# Designing a minibinder for a tryptophan- and proline-rich site

This site on an Ig-like domain-containing protein from Endopterygota offers little polar side-chain chemistry and no charges to pair with. A binder has to fit around aromatic rings and prolines, and find most of its hydrogen-bond partners in the backbone.

Target sequence: MFAWASWVPPNIDDSVSSSDVIVREGSNISLRCKATGSPTPTVKWKRDDNTKIAINRHINHAVNEWEGATLDIHKISRLDMGAYLCIASNGVPPSVSKRIKVSVD

Starting 73-residue minibinder: NEEVERARTVEELLAILERRAREGSSLARLAYEHFRRVYEYAMKNPQSEADRREAERFYFAQIREALRELLAQ

Predicted complex (target, then binder):
């Protein structure tokens, strides 16, 4: 068995991953990013402008990146508006990303 | 093999794999189809020049090693 037979670069499945969203201020939101590949990719989230993701502002929980297929934001604020990137990587290039714009009404 | 060691690009290594596949190697056929597909995908829309070069280096090394294994049999 040759090692290369089991290595497939990441792919983000747009059909089950989040697209741009418009949400009401104060809502809890979940963004999904489904990635396939071999080895199984890891998914990380960042804001496009490199500011912290405010997971829950009420308890001062903010991170530079979040690991997981789902990014949950508690009681979203207008300050959370903007583009979020999900980035899938598994050590087999290329890594891929999807840009998801969040608009808060 | 001298040809494999003299190759400088992914495309040259893919050409060696393809030739070995045409010569009857089933394993070379599988390797060629796999690497051609993943390399084409990697080169289609690189996010930056640095990412393109990283992918090129990665696939160059992987295909060269696969050829070395094939030719050692």
């Amino acid at each position: 068995m040759f090692a290369w037979a089991s290595w497939v670069p990441p792919n983000i499945d747009d059909s089950v991953s989040s697209s741009d969203v418009i949400v009401r201020e104060g809502s809890n939101i979940s963004l999904r990013c489904k990635a396939t590949g071999s080895p199984t990719p890891t998914v990380k989230w960042k804001r496009d402008d490199n500011t912290k993701i405010a997971i829950n502002r009420h308890i001062n929980h903010a991170v530079n990146e979040w690991e997981g297929a789902t990014l949950d934001i508690h009681k979203i604020s207008r300050l959370d508006m903007g583009a979020y990137l999900c980035i899938a990587s598994n050590g087999v290039p290329p890594s891929v990303s999807k840009r998801i714009k969040v608009s808060v009404d | 093999n001298e040809e494999v060691e003299r190759a400088r690009t992914v495309e040259e290594l893919l050409a060696i794999l393809e030739r070995r596949a045409r010569e009857g190697s089933s394993l070379a056929r599988l390797a060629y189809e796999h690497f051609r597909r993943v390399y084409e995908y990697a080169m289609k829309n690189p996010q930056s020049e640095a990412d393109r070069r990283e992918a090129e280096r990665f696939y160059f090394a992987q295909i060269r090693e696969a050829l070395r294994e094939l030719l050692a049999q």

Structures and outcomes here are computed rather than measured, with each effect judged by scoring a predicted interface.

At the start, binder helix 3 lies against target F2, W4, P9 and P94 and hydrogen-bonds to the target backbone at W4, W7 and P10. Binder helix 4 meets target V92 and P93 at one end, and F2 and W4 at the other. Every edit is made to the incumbent, the best binder so far.

## Trial 1: Y59W

Y59W comes out behind in the prediction. Binder Y59, on helix 4, rests against target P93 and hydrogen-bonds to its backbone. Tryptophan is larger and lacks the hydroxyl, which may spoil that arrangement, but the variant cannot be placed reliably on the target.

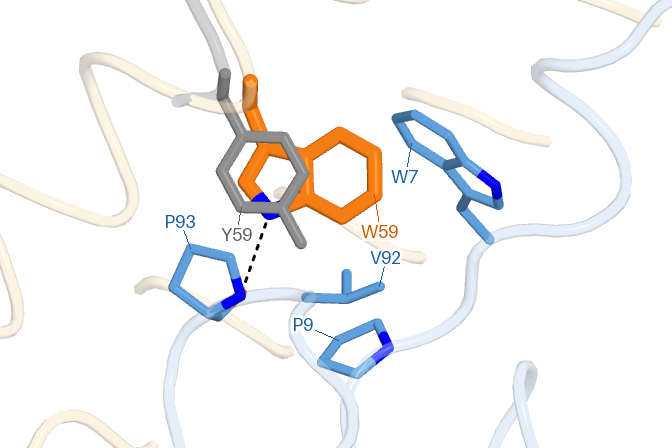
Y59W beside target W7, P9, V92 and P93, with the old side chain in gray, the new in orange and target residues in blue. Only one of the repeated predictions is pictured each time, with dashes for its possible hydrogen bonds; a bond that most other predictions lack is treated as absent in the text.

## Trial 2: L67A

Predicted affinity holds level with L67A, and the edit is not kept. Neither side chain at this helix 4 position engages the target consistently. Elsewhere, binder L30 and L70 pick up target W4 and F2 respectively, while binder A55 loses target P93. These shifts may offset one another.

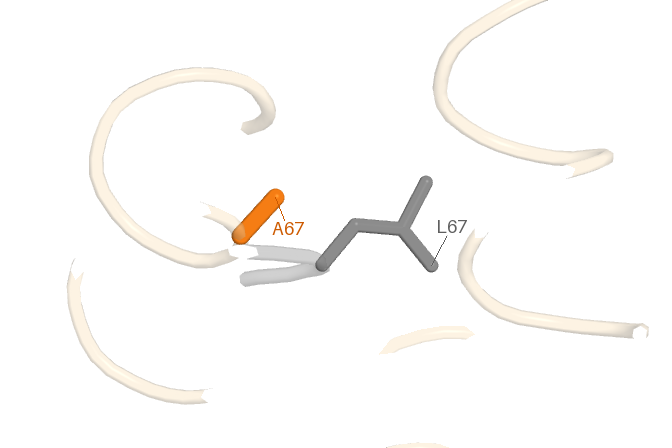
L67A, with no target residue near enough to be drawn.

## Trial 3: Y59N

The calculation disfavors Y59N and leaves its binding mode uncertain. Asparagine can donate a hydrogen bond, but it is probably too short to reach the target P93 backbone as tyrosine does, and it has no ring to lay against the proline.

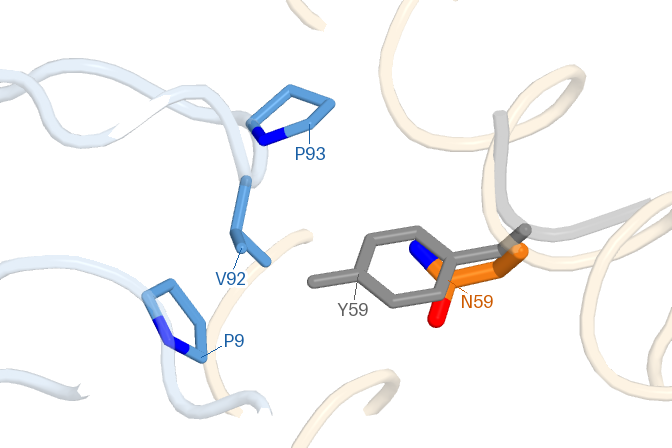
Y59N with target P9, V92 and P93.

## Trial 4: Q62E+E69G

Q62E+E69G roughly ties with the incumbent, which stays. On helix 4, binder E62 settles against target W7, which glutamine only grazed, while G69 gives up the contact with target F2. Binder V38 also loses target P9. Gains and losses may cancel, but neither edit is tested alone.

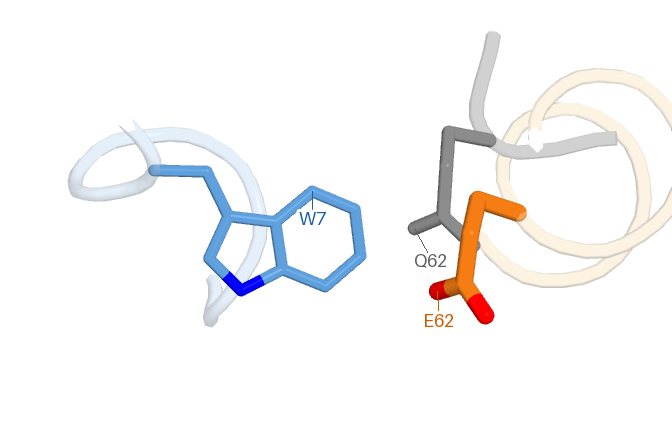
Q62E next to target W7.

## Trial 5: Q73K

Q73K makes no clear difference to the prediction and is dropped. The binder's terminal glutamine only brushes target F2, and lysine finds no lasting partner, as might be expected at an uncharged site. Binder A66 loses its contact with target W4 without evident cost.

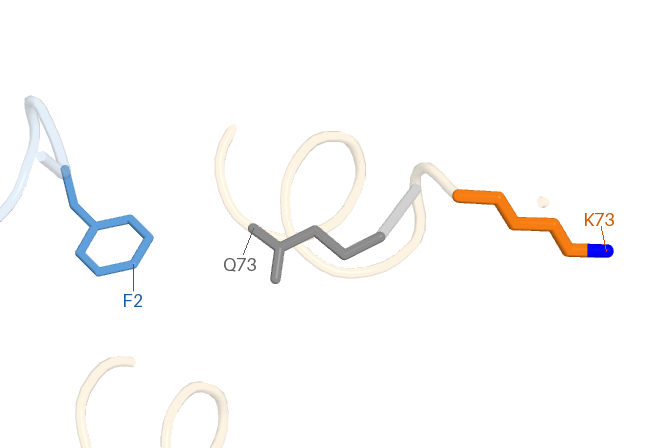
Q73K near target F2.

## Trial 6: L30E

By the score, L30E is about equal to the incumbent and does not replace it. Leucine and glutamate both skim target W4 from helix 3, so the position seems peripheral enough to tolerate a charge.

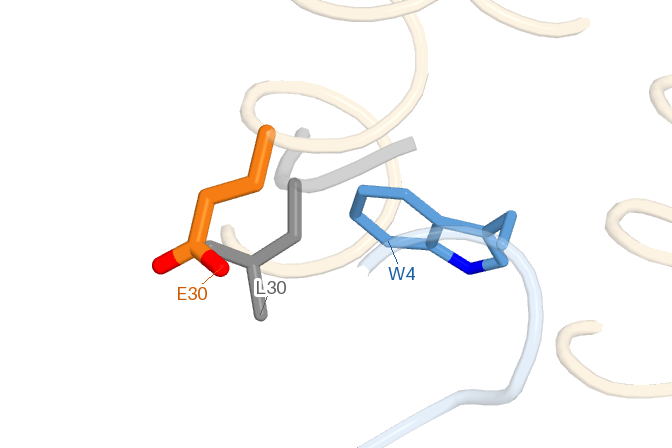
L30E alongside target W4.

## Trial 7: A55F+Y59L

Predicted affinity falls with A55F+Y59L. Both original helix 4 residues touch target P93, and the variant has no dependable placement. Leucine cannot make the tyrosine's hydrogen bond, and phenylalanine may crowd a space that suited alanine, but the two effects cannot be separated.

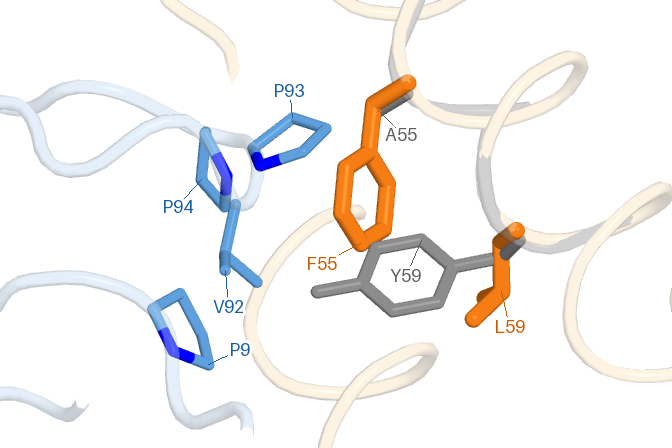
A55F+Y59L laid onto the earlier design's pose, with target P9, V92, P93 and P94.

## Trial 8: F58Y

The calculation is indifferent to F58Y, so phenylalanine stays. Either ring on helix 4 covers target V92 and P93, and the added hydroxyl makes no hydrogen bond to the target. Binder A55 loses its contact with target P93.

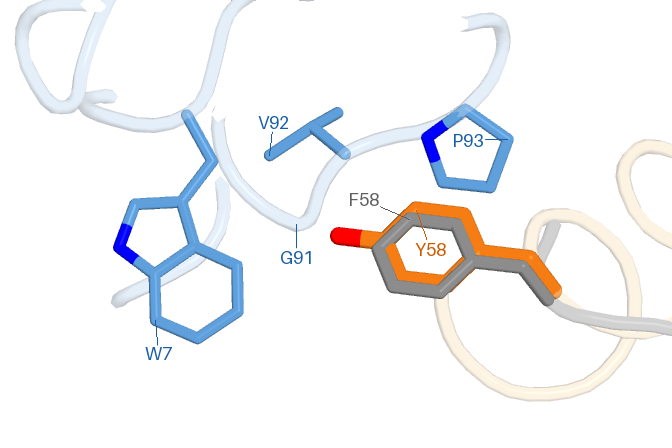
F58Y among target W7, G91, V92 and P93.

## Trial 9: A31V+H34W

A31V+H34W comes out about even in the prediction and is not retained. Both helix 3 positions still contact target W4, but binder W34 lacks histidine's hydrogen bonds to the target backbone at W4 and W7. Binder A66 gains target F2, while binder V38 loses target P9. Added nonpolar surface may compensate for the missing bonds.

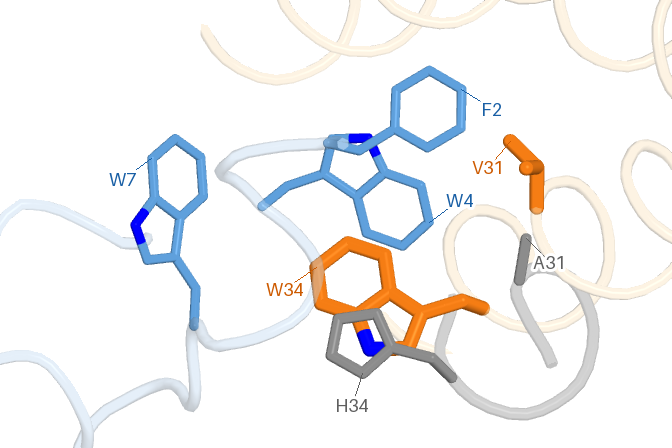
A31V+H34W with target F2, W4 and W7.

## Trial 10: Y59V

Y59V is inferior by the score. No reliable bound arrangement emerges, so the new contacts are unknown. A short, branched side chain without a hydroxyl presumably supplies neither the packing nor the hydrogen bond that tyrosine offers target P93.

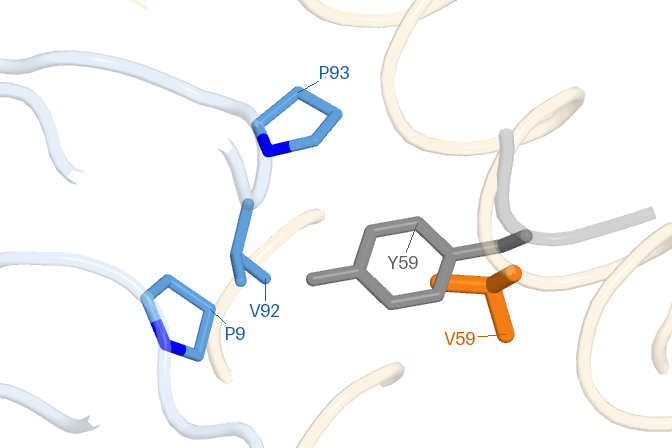
Y59V near target P9, V92 and P93.

## Trial 11: F35M

With F35M, predicted affinity is essentially unchanged, and the starting design remains the incumbent. The flexible methionine on helix 3 keeps phenylalanine's contact with target W4 and also reaches target W7, as binder Y59 now does. These extra contacts bring no evident benefit.

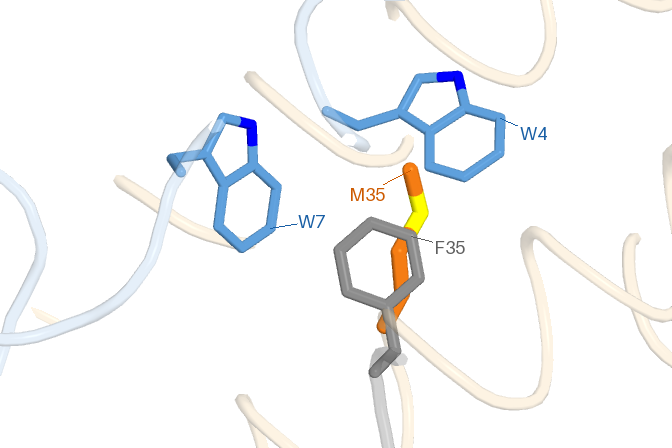
F35M beside target W4 and W7.

## Trial 12: H34Q+F58W

H34Q+F58W comes out far ahead in the prediction and becomes the incumbent. Binder Q34 preserves histidine's hydrogen bonds to the target backbone at W4 and W7, and extends its packing from target W4 to A5. Binder W58 keeps target P93 but trades target V92 for W7, which binder F35 now touches too.

The larger indole may help enclose target W7 between the helices, while the flexible amide may fit the backbone more comfortably. The gain belongs to the pair, since neither edit is isolated.

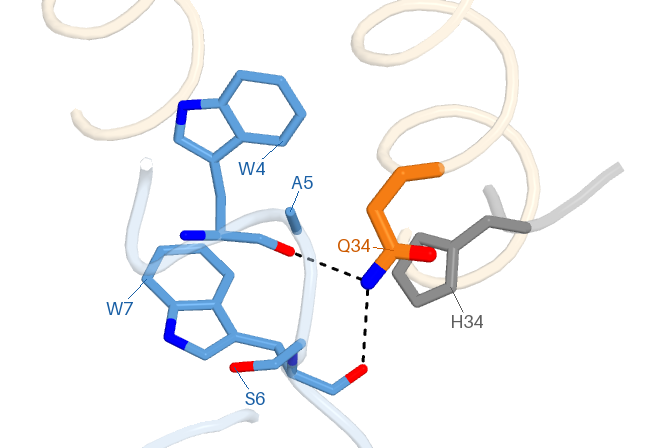
H34Q with target W4, A5, S6 and W7.

## Trial 13: Y59V

On the new incumbent, Y59V is strongly disfavored by the calculation. Valine makes no persistent target contact, so both the packing on target P93 and the bond to its backbone disappear. Binder Q34 and W58 apparently cannot make up for the tyrosine.

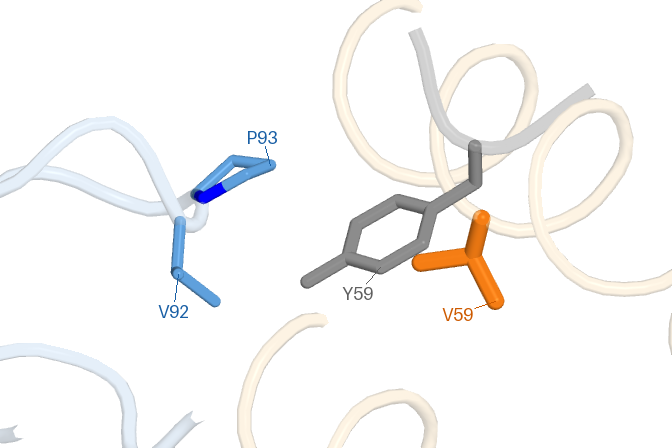
Y59V beside target V92 and P93.

## Trial 14: Q34W

Predicted affinity falls sharply with Q34W. Tryptophan lies against target W4 and W7 but forfeits both backbone hydrogen bonds and the contact with target A5. Binder F35 also loses target W7.

The missing bonds are a plausible cause, yet W34 lacked them in trial 9 without a net penalty. That variant had V31 and F58 and was compared with histidine, so the cost probably depends on the surroundings and on the residue replaced.

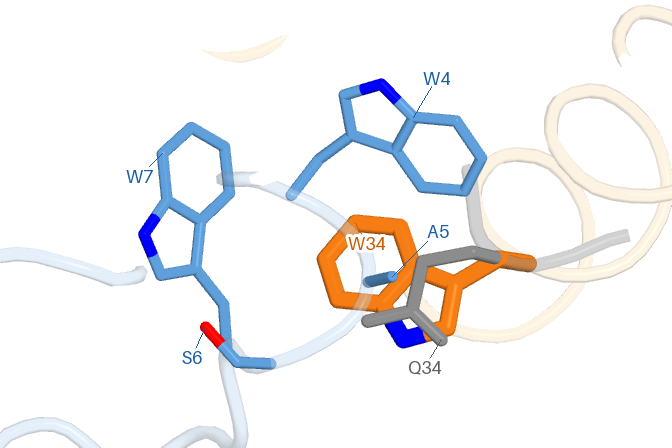
Q34W with target W4, A5, S6 and W7.

## Trial 15: L70I

The calculation favors L70I, which is carried forward. Near the end of helix 4, leucine has no consistent target contact, and isoleucine only grazes target W4. So faint a contact does not explain the gain.

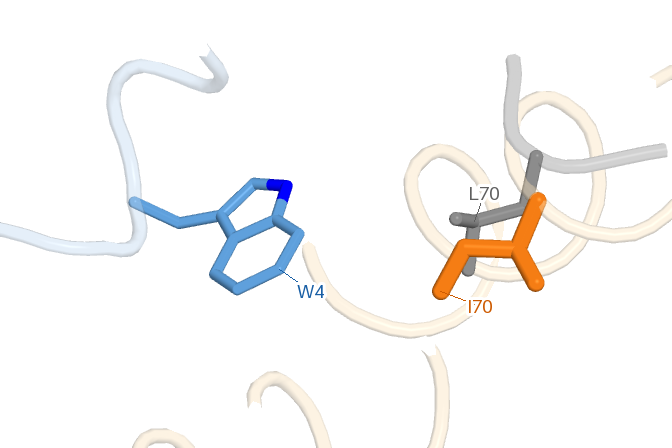
L70I near target W4.

## Trial 16: V38L

Predicted affinity rises with V38L, and the edit joins the incumbent. Valine on helix 3 touches only target P9, whereas the longer leucine spans target P9 and W7. Binder Q34 also gains a hydrogen bond to the backbone of target A5. Leucine plausibly fills space beside the two rings and helps seat the helix.

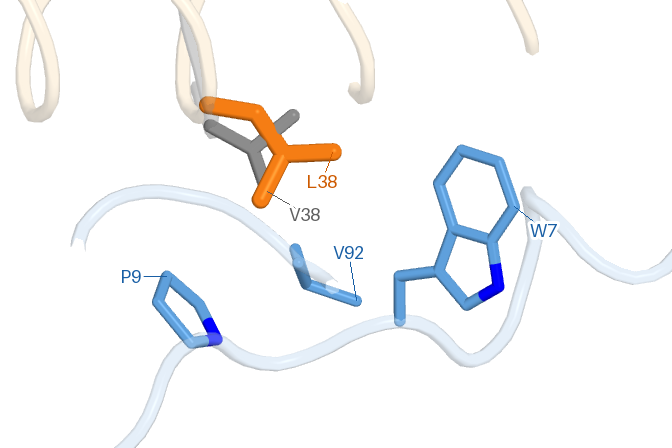
V38L among target W7, P9 and V92.

## The design with H34Q+V38L+F58W+L70I

The best design overall carries H34Q+V38L+F58W+L70I. It is far superior to the start by the score, and its interface is predicted with confidence.

Final sequence: NEEVERARTVEELLAILERRAREGSSLARLAYEQFRRLYEYAMKNPQSEADRREAERWYFAQIREALREILAQ

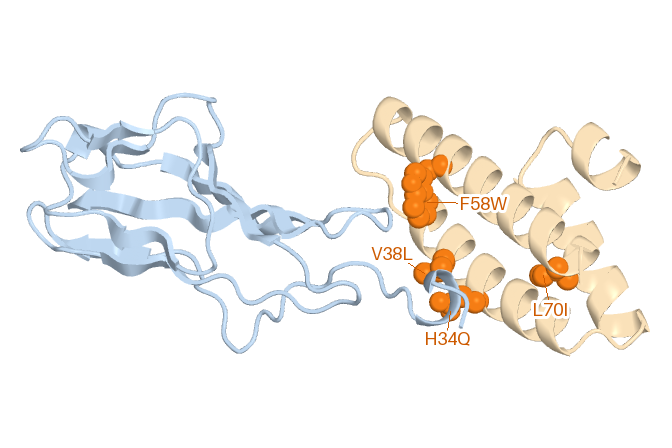
The whole final complex, with the target in pale blue, the binder in pale orange and side chains that differ from the start as orange spheres.

## What this target wants from a binder

The predictions favor a nonpolar surface anchored to the target backbone at two places. One anchor is binder Y59, whose ring and hydroxyl engage target P93. The other is binder Q34, whose amide bonds to target W4, A5 and W7, and which is favored together with a large aromatic residue, W58.

Around these anchors, the modelled interface relies on packing. Binder F35, L38, W58 and Q62 surround target W7, with leucine preferred to valine at 38. Binder L27, L30, A31, F35 and A66 cover target W4, and binder Y41 spans target P9 and P94. Binder Q47, in a loop, hydrogen-bonds to target S97, though its contribution is untested. Isoleucine is preferred to leucine at binder position 70 for unclear reasons.

The calculations argue against replacing binder Y59, since every variant that does so falls behind, and against tryptophan at 34 once Q34 and W58 are in place. They show no advantage for the variants that add charge at binder positions 30, 62 or 73.